Researcher: The surface this binder covers is a mostly helical face of a DUF3291 domain-containing protein from Alphaproteobacteria, mixing hydrophobic side chains with polar and acidic ones.

The target sequence is: MIMGPEWENAHAIVQMQEGVQEFDWIHALLHWIEADMGNADYWYRRAGKKRATPSVSAEWTHIATALSGETRH

The starting minibinder, 86 residues long, is: MEEEEELEEEVERFIEIAVDYARSGRSGDRRRRLRALFEARNREVDAGIRSRKELKVIALVEIAREVGMSEEDEEALRRAIRALLQ

Predicted starting complex, target first:
């Protein structure tokens, strides 16, 4: 799948914040969106997370919701 | 108190820009505005003067555009962004 500038911008952000759990989790989703499941699995492992939903749209919502709870701490 | 009101207004404006960008995506001007905001915030985070909250929001907004949000998802996006910026 050929990714557009939106994907590239998001990817740049998570690369700059590599090693921060929240951003590694988002990084995993980015690779799922491009169908690179090997890298997606790697970044899920790095973030200590697992795929929780059957689709990238649902996973986006899941991650955003979870991160909203984490930022309150 | 005026600082808190200004921050809340800034948050709501940011949400509107992000949601409008996610829905329309076709406006180069909106994309340039979001990119400029991302670059400025990233520099501030690197300098240690701003938290990563806005970077998370910008990344999620860019991804929302990629996955193609529906009207139902727009309300979820607004709620998520508002919560992330608290």
């Amino acid at each position: 799948m050929i990714m557009g500038p939106e994907w590239e911008n998001a990817h740049a952000i998570v690369q700059m914040q590599e090693g921060v759990q929240e951003f590694d989790w988002i990084h995993a989703l980015l690779h799922w969106i491009e169908a690179d499941m090997g890298n997606a699995d790697y970044w899920y492992r790095r973030a200590g997370k697992k795929r929780a939903t059957p689709s990238v749209s649902a996973e986006w919502t899941h991650i955003a919701t979870a991160l909203s709870g984490e930022t309150r701490h | 108190m005026e600082e808190e009101e200004e921050l809340e207004e800034e948050v709501e404006r940011f949400i509107e820009i992000a949601v409008d960008y996610a829905r329309s995506g076709r406006s180069g001007d909106r994309r340039r505005r979001l990119r400029a905001l991302f670059e400025a915030r990233n520099r501030e985070v690197d300098a240690g003067i701003r938290s990563r909250k806005e970077l998370k929001v910008i990344a999620l907004v860019e991804i929302a555009r990629e996955v193609g949000m529906s009207e139902e998802d727009e309300e979820a996006l607004r709620r998520a962004i508002r919560a992330l910026l608290q």

How do they meet?

Modeller: All the structures and binding effects here are computed, and none is measured. The binder's third helix makes most of the contacts, touching target Glu6, Ile13, Phe23 and Trp60, among others. Its second and fourth helices add the rest. Each variant is built on the best design so far, the incumbent, and compared with it.

Researcher: True or false: L60S would boost the binder's affinity for the target.

Modeller: False; predicted affinity falls sharply. Binder Leu60 rests against target Ile26 and Ala64 and has a backbone hydrogen bond to target Trp60. With serine, no reliable bound arrangement emerges. A small polar side chain probably cannot replace leucine's hydrophobic packing.

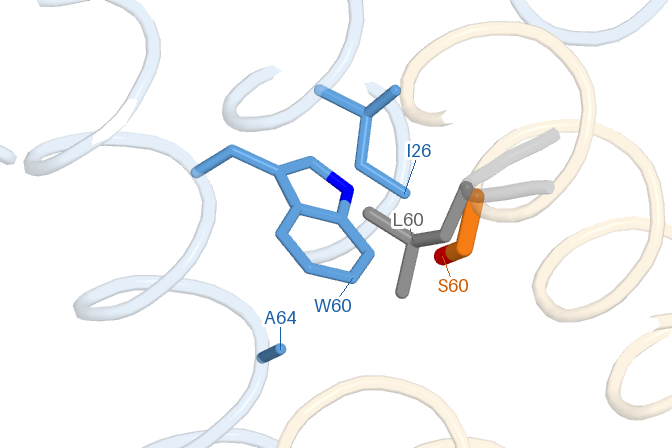
L60S, with the old side chain in gray, the new one in orange, and target Ile26, Trp60 and Ala64 in blue. Dashes in these pictures mark polar contacts in a single prediction; the text follows the consensus of the predictions, so the two can differ.

Researcher: Tell me whether E62Y with Q86L affects binding.

Modeller: It seems to: predicted binding improves greatly, and this becomes the incumbent. Binder Tyr62 keeps glutamate's contacts with target Glu6 and Asn9, including the hydrogen bond to Asn9, and also reaches Ala10 and Ile13. The ring plausibly covers hydrophobic surface while removing a negative charge beside Glu6. Binder position 86 has no lasting contact either way, though this pair alone cannot assign credit.

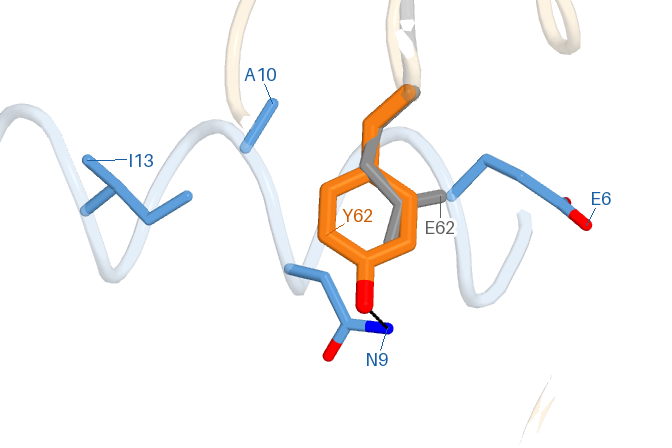
E62Y beside target Glu6, Asn9, Ala10 and Ile13.

Researcher: Does R52W compromise recognition of the target?

Modeller: No, predicted recognition is essentially unaffected, and the incumbent stays. Binder Arg52 hydrogen-bonds to target Gln17 and touches Val20 and Phe23. Tryptophan gives up that bond and lies against target Met16, Gln17 and Phe23, apparently an even trade.

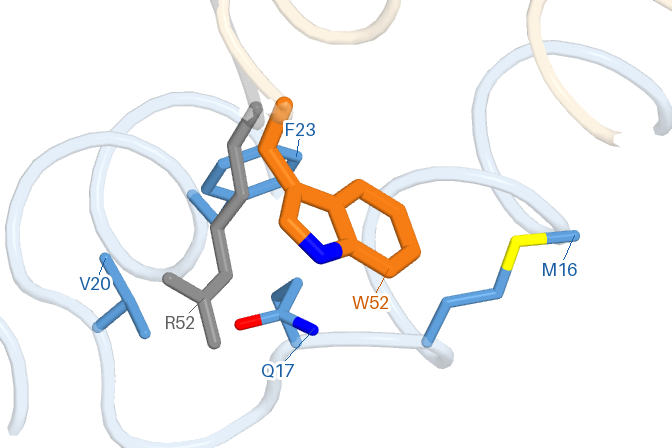
R52W beside target Met16, Gln17, Val20 and Phe23.

Researcher: True or false: a variant with Y21K, E66L and M69R would outperform the incumbent.

Modeller: False, it is predicted to underperform badly. Binder Lys21 loses tyrosine's hydrogen bond and packing with target Glu6. Binder Leu66 replaces a like charge near Glu6 with packing against target Glu6 and Trp7. Binder Arg69, where methionine only grazes target Trp60, packs there and hydrogen-bonds to Ser57 and Thr61. The lost tyrosine contacts, or others lost along the binder's fourth helix, may outweigh these gains.

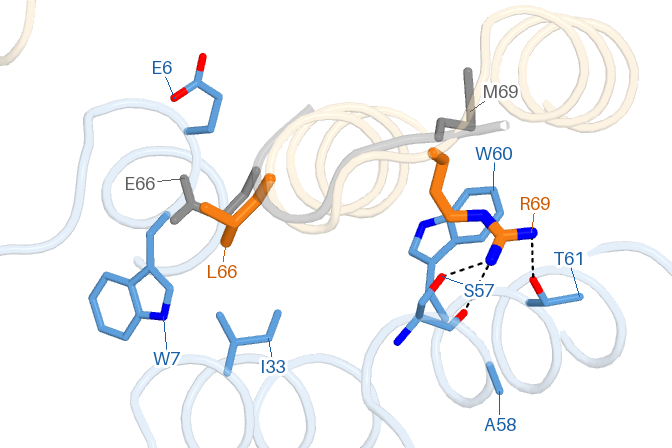
E66L and M69R with target residues including Glu6, Trp7, Ser57, Trp60 and Thr61.

Researcher: I'm deciding whether to order the Y62A variant. Does it bind better or worse than the incumbent?

Modeller: Worse; predicted binding drops steeply. Alanine touches only target Ala10, giving up Glu6, Asn9 and Ile13. This single swap suggests that the tyrosine's reach across the patch matters.

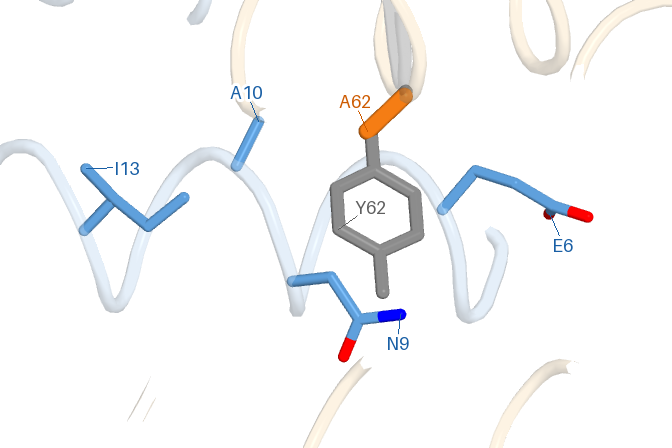
Y62A beside target Glu6, Asn9, Ala10 and Ile13.

Researcher: Say whether R52F with K56N raises binding.

Modeller: It doesn't; predicted binding is flat, so neither is kept. Binder Phe52 covers target Gln17, Val20 and Phe23 as arginine does, minus the hydrogen bond. Binder Asn56 loses lysine's salt bridge to target Glu22 but adds contact with Ile26. Those polar links look replaceable here.

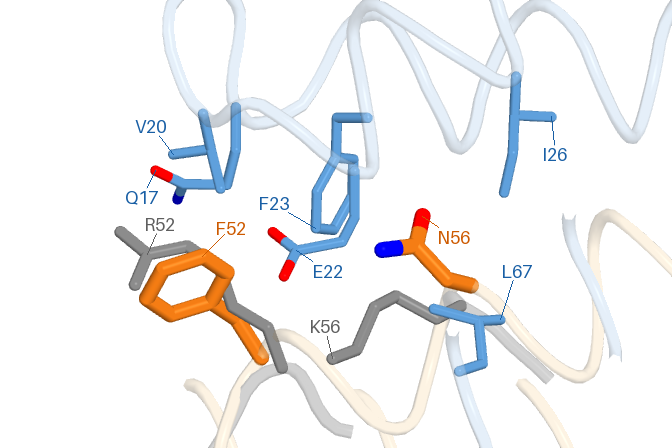
K56N and R52F with target Gln17, Val20, Glu22, Phe23, Ile26 and Leu67.

Researcher: True or false: D73S would boost affinity.

Modeller: True, predicted affinity goes up, and the swap joins the incumbent. Binder Ser73 still touches target Trp60 but lacks aspartate's hydrogen bond to Thr61. Elsewhere, binder Leu60 gains target Ile63, while binder Tyr62 loses its hydrogen bond to target Asn9. A small neutral residue may be easier to shield from water than a charged one, but the contacts don't settle it.

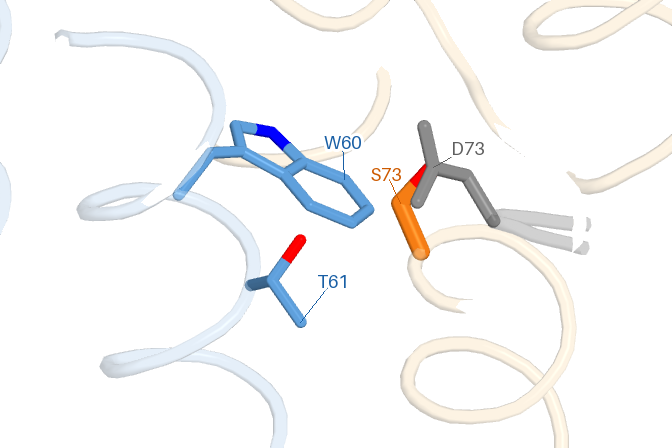
D73S beside target Trp60 and Thr61.

Researcher: Tell me whether Y62E affects binding.

Modeller: It seems to: modelled binding weakens. Restoring glutamate recovers the hydrogen bond to target Asn9 but loses Ile13 and returns an acid to the neighborhood of Glu6. Binder Leu86 is still present, which supports a benefit from the tyrosine itself.

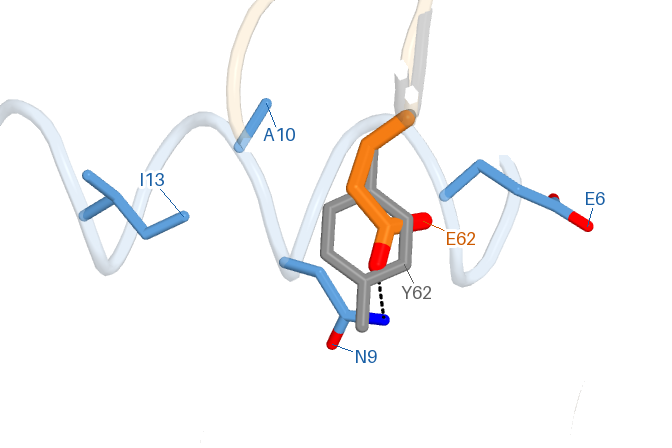
Y62E beside target Glu6, Asn9, Ala10 and Ile13.

Researcher: Do V57K and L60G together compromise recognition?

Modeller: Yes, predicted recognition is severely compromised, and the binder cannot be placed with confidence. Binder Val57 only brushes target Leu67, whereas binder Leu60 nestles among target Ile26, Trp60, Ile63 and Ala64. Glycine removes that side chain and tends to destabilize helices. Given L60S, it is the likelier cause, though the lysine may contribute.

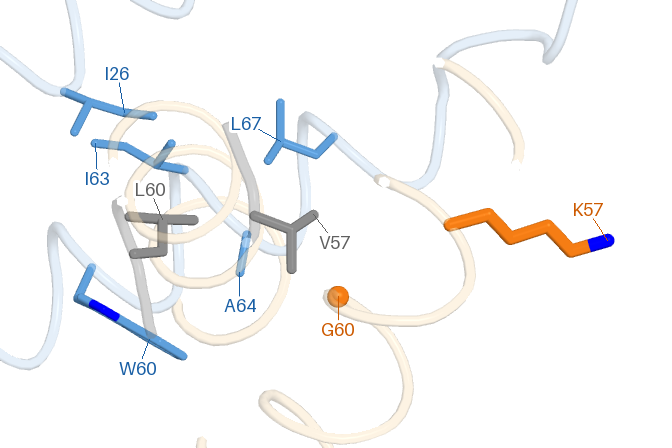
L60G and V57K laid onto the earlier design's pose, with target Ile26, Trp60, Ile63, Ala64 and Leu67.

Researcher: True or false: the K53R variant would outperform the incumbent.

Modeller: False, the two are predicted to tie, so the incumbent stays. Binder Lys53 hydrogen-bonds to the backbone of target Thr71, while arginine only skims Glu70 and Thr71. That bond near the target's tail seems to add little.

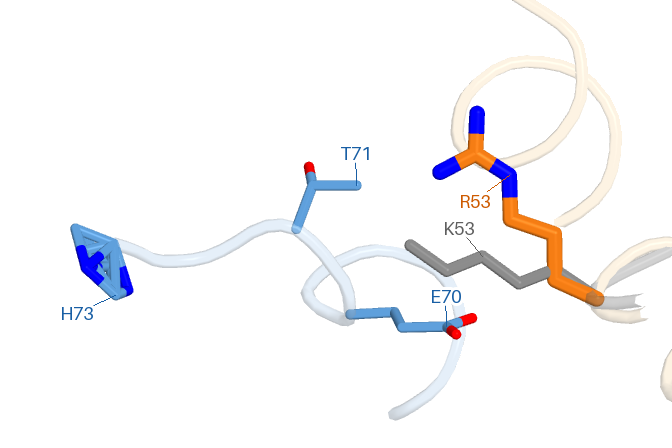
K53R beside target Glu70, Thr71 and His73.

Researcher: If I order the I49V variant, should I expect better or worse binding?

Modeller: Neither, it is predicted to be about the same, and the swap is dropped. Binder position 49 lies in a loop, where neither side chain makes persistent contact with the target.

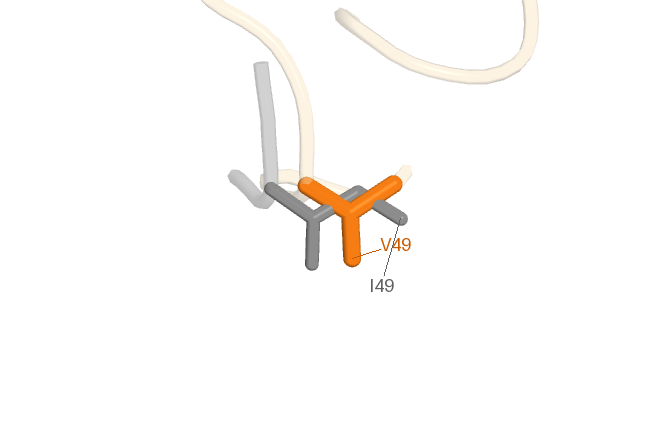
I49V, with no target residue close enough to be drawn.

Researcher: Say whether L55V with L77I raises binding.

Modeller: It doesn't; it lowers predicted binding greatly. Binder Val55 keeps target Phe23 and adds Ile13, and binder Ile77 keeps target Trp60, so these contacts don't explain the loss. Both new side chains branch next to the backbone, which may suit the binder's helices less well than leucine does.

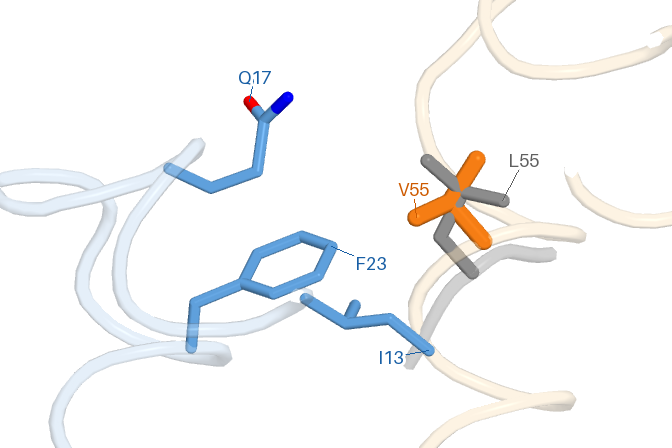
L55V beside target Ile13, Gln17 and Phe23.

Researcher: True or false: K53R, I58M and S70D together would boost affinity.

Modeller: True, computed affinity goes up, and all three enter the incumbent. Binder Arg53 loses the bond to target Thr71, binder Met58 grazes target Ile13 just as isoleucine does, and binder loop position 70 still has no stable contact. Elsewhere, binder Tyr62 regains target Ala10, while binder Phe38 and Arg52 lose contacts. K53R alone is neutral, which points to the other swaps or the combination, but the contacts offer no clear reason.

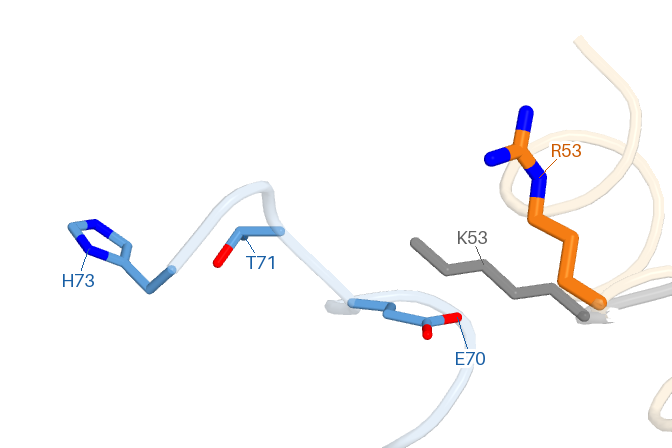
K53R with target Glu70, Thr71 and His73.

Researcher: Tell me whether L34E with V67I affects binding.

Modeller: It seems to: predicted binding weakens. Binder Val67 fits against target Ile33, Val56, Ser57 and Trp60. Isoleucine loses both the packing and the backbone hydrogen bond with Ser57, perhaps because it is too bulky. Binder position 34 goes from no regular contact to brushing target Asn9, and could share the blame.

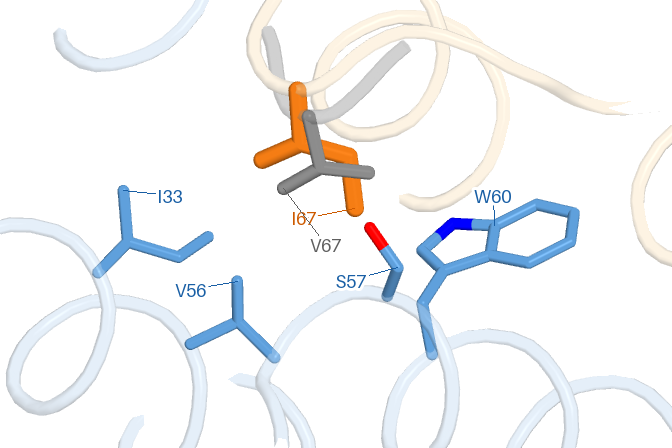
V67I beside target Ile33, Val56, Ser57 and Trp60.

Researcher: Do L60F, S73T and A83L compromise recognition?

Modeller: Yes, modelled recognition suffers. Each larger residue keeps its partners: binder Phe60 has target Ile26, Trp60, Ala64 and Leu67, binder Thr73 has target Trp60, and binder Leu83 has target Ser68. However, binder Ala80 loses its backbone hydrogen bond to that serine. Added bulk may shift the fit, with no one swap clearly responsible.

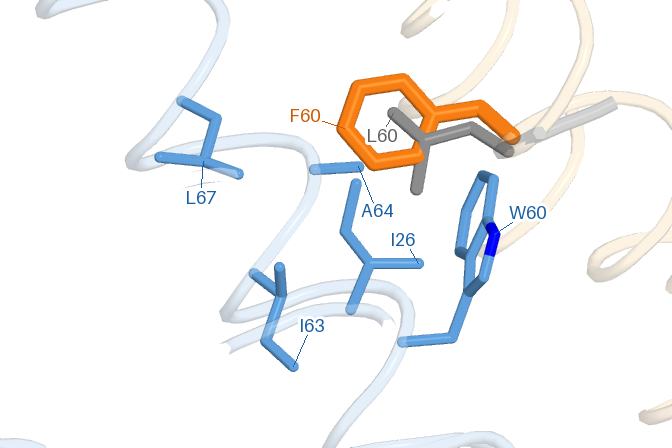
L60F among target Ile26, Trp60, Ile63, Ala64 and Leu67.

Researcher: True or false: the E44V variant would outperform the incumbent.

Modeller: False, the prediction is a tie, and the incumbent stands. Position 44, in the binder's second helix, holds no steady contact with either side chain. Target Glu6 trades a salt bridge with binder Arg31 for one with binder Arg30, seemingly at no cost.

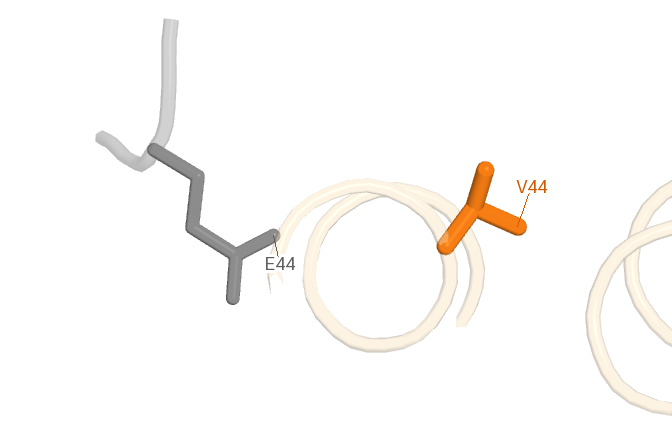
E44V, with the old binder laid onto the new pose and no target residue near enough to be drawn.

Researcher: I'm considering the variant with R52I and V67I. Does it bind better or worse than the incumbent?

Modeller: Worse; predicted binding drops. Binder Ile52 leans on target Phe23, which arginine now only grazes, while binder Ile67 again loses target Ser57. Position 52 tolerates other swaps, so suspicion falls on V67I, although it is not isolated here either.

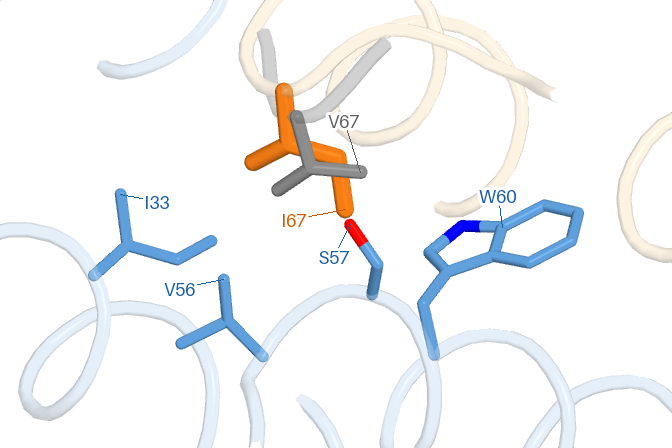
V67I with target Ile33, Val56, Ser57 and Trp60.

Researcher: Say whether combining A64L, E72D and A76K raises binding.

Modeller: It doesn't; it lowers computed binding. The shorter binder Asp72 nearly lets go of target Thr61, while binder Lys76 settles against that threonine, where alanine makes only glancing contact. Binder Leu64 touches target Trp60 as alanine does, but binder Val67 loses that ring. Crowding around the tryptophan is one possible cause.

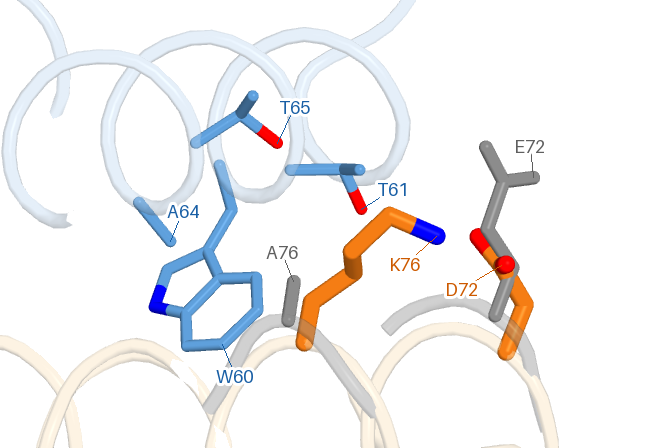
A76K and E72D beside target Trp60, Thr61, Ala64 and Thr65.

Researcher: True or false: R26L, A59E and Y62R together would boost affinity.

Modeller: False; predicted affinity goes far down. Binder Arg62 forms a salt bridge with target Glu6 but loses Ile13. Binder Glu59 presses a charge against target Ala10, Ile13 and Ile26, where alanine touches just Ile13. Burying that acid and losing the tyrosine ring could both be costly. Binder loop position 26 has no lasting contact before or after.

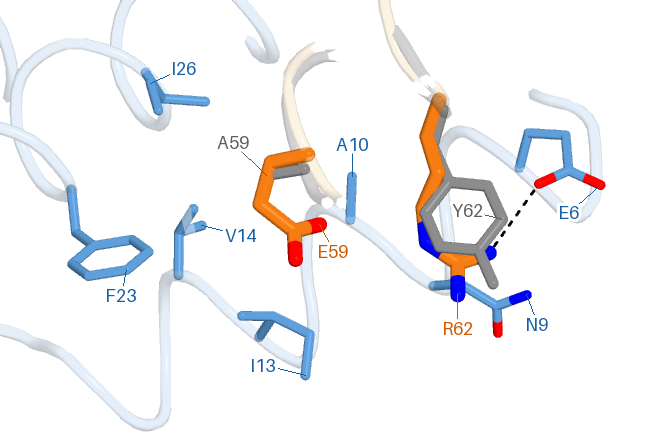
Y62R and A59E with target residues including Glu6, Asn9, Ala10, Ile13 and Ile26.

Researcher: Which design comes out best overall?

Modeller: The one carrying E62Y, Q86L, D73S, K53R, I58M and S70D. It has a confidently modelled interface and is predicted to bind far better than the start.

Its sequence is: MEEEEELEEEVERFIEIAVDYARSGRSGDRRRRLRALFEARNREVDAGIRSRRELKVMALVYIAREVGMDEESEEALRRAIRALLL

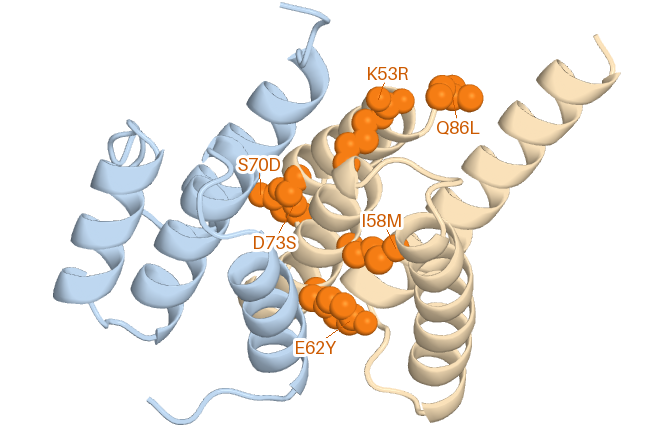
The whole final complex, with the target in pale blue, the binder in pale orange and the side chains that differ from the start as orange spheres.

Researcher: What does this target want from a binder?

Modeller: The predictions favor well-fitted hydrophobic packing from the binder's third helix. The clearest cases are leucine at binder position 60, against target Ile26, Trp60, Ala64 and Leu67, and tyrosine at binder position 62, spanning target Glu6, Asn9, Ala10 and Ile13. Beside target Trp60, they prefer serine to aspartate at binder position 73.

Less directly, since the evidence comes from combined swaps, they favor keeping binder Ala59, Ala64 and Val67 compact, retaining binder Leu55 and Leu77, and preserving the hydrogen bond from binder Tyr21 to target Glu6. Binder positions 44, 49, 52 and 53 appear more tolerant.

They argue against shrinking binder Leu60 or Tyr62, and probably against adding bulk around target Trp60 or burying charge near target Ile13. An extra hydrogen bond or salt bridge is not expected to help if it costs that central packing.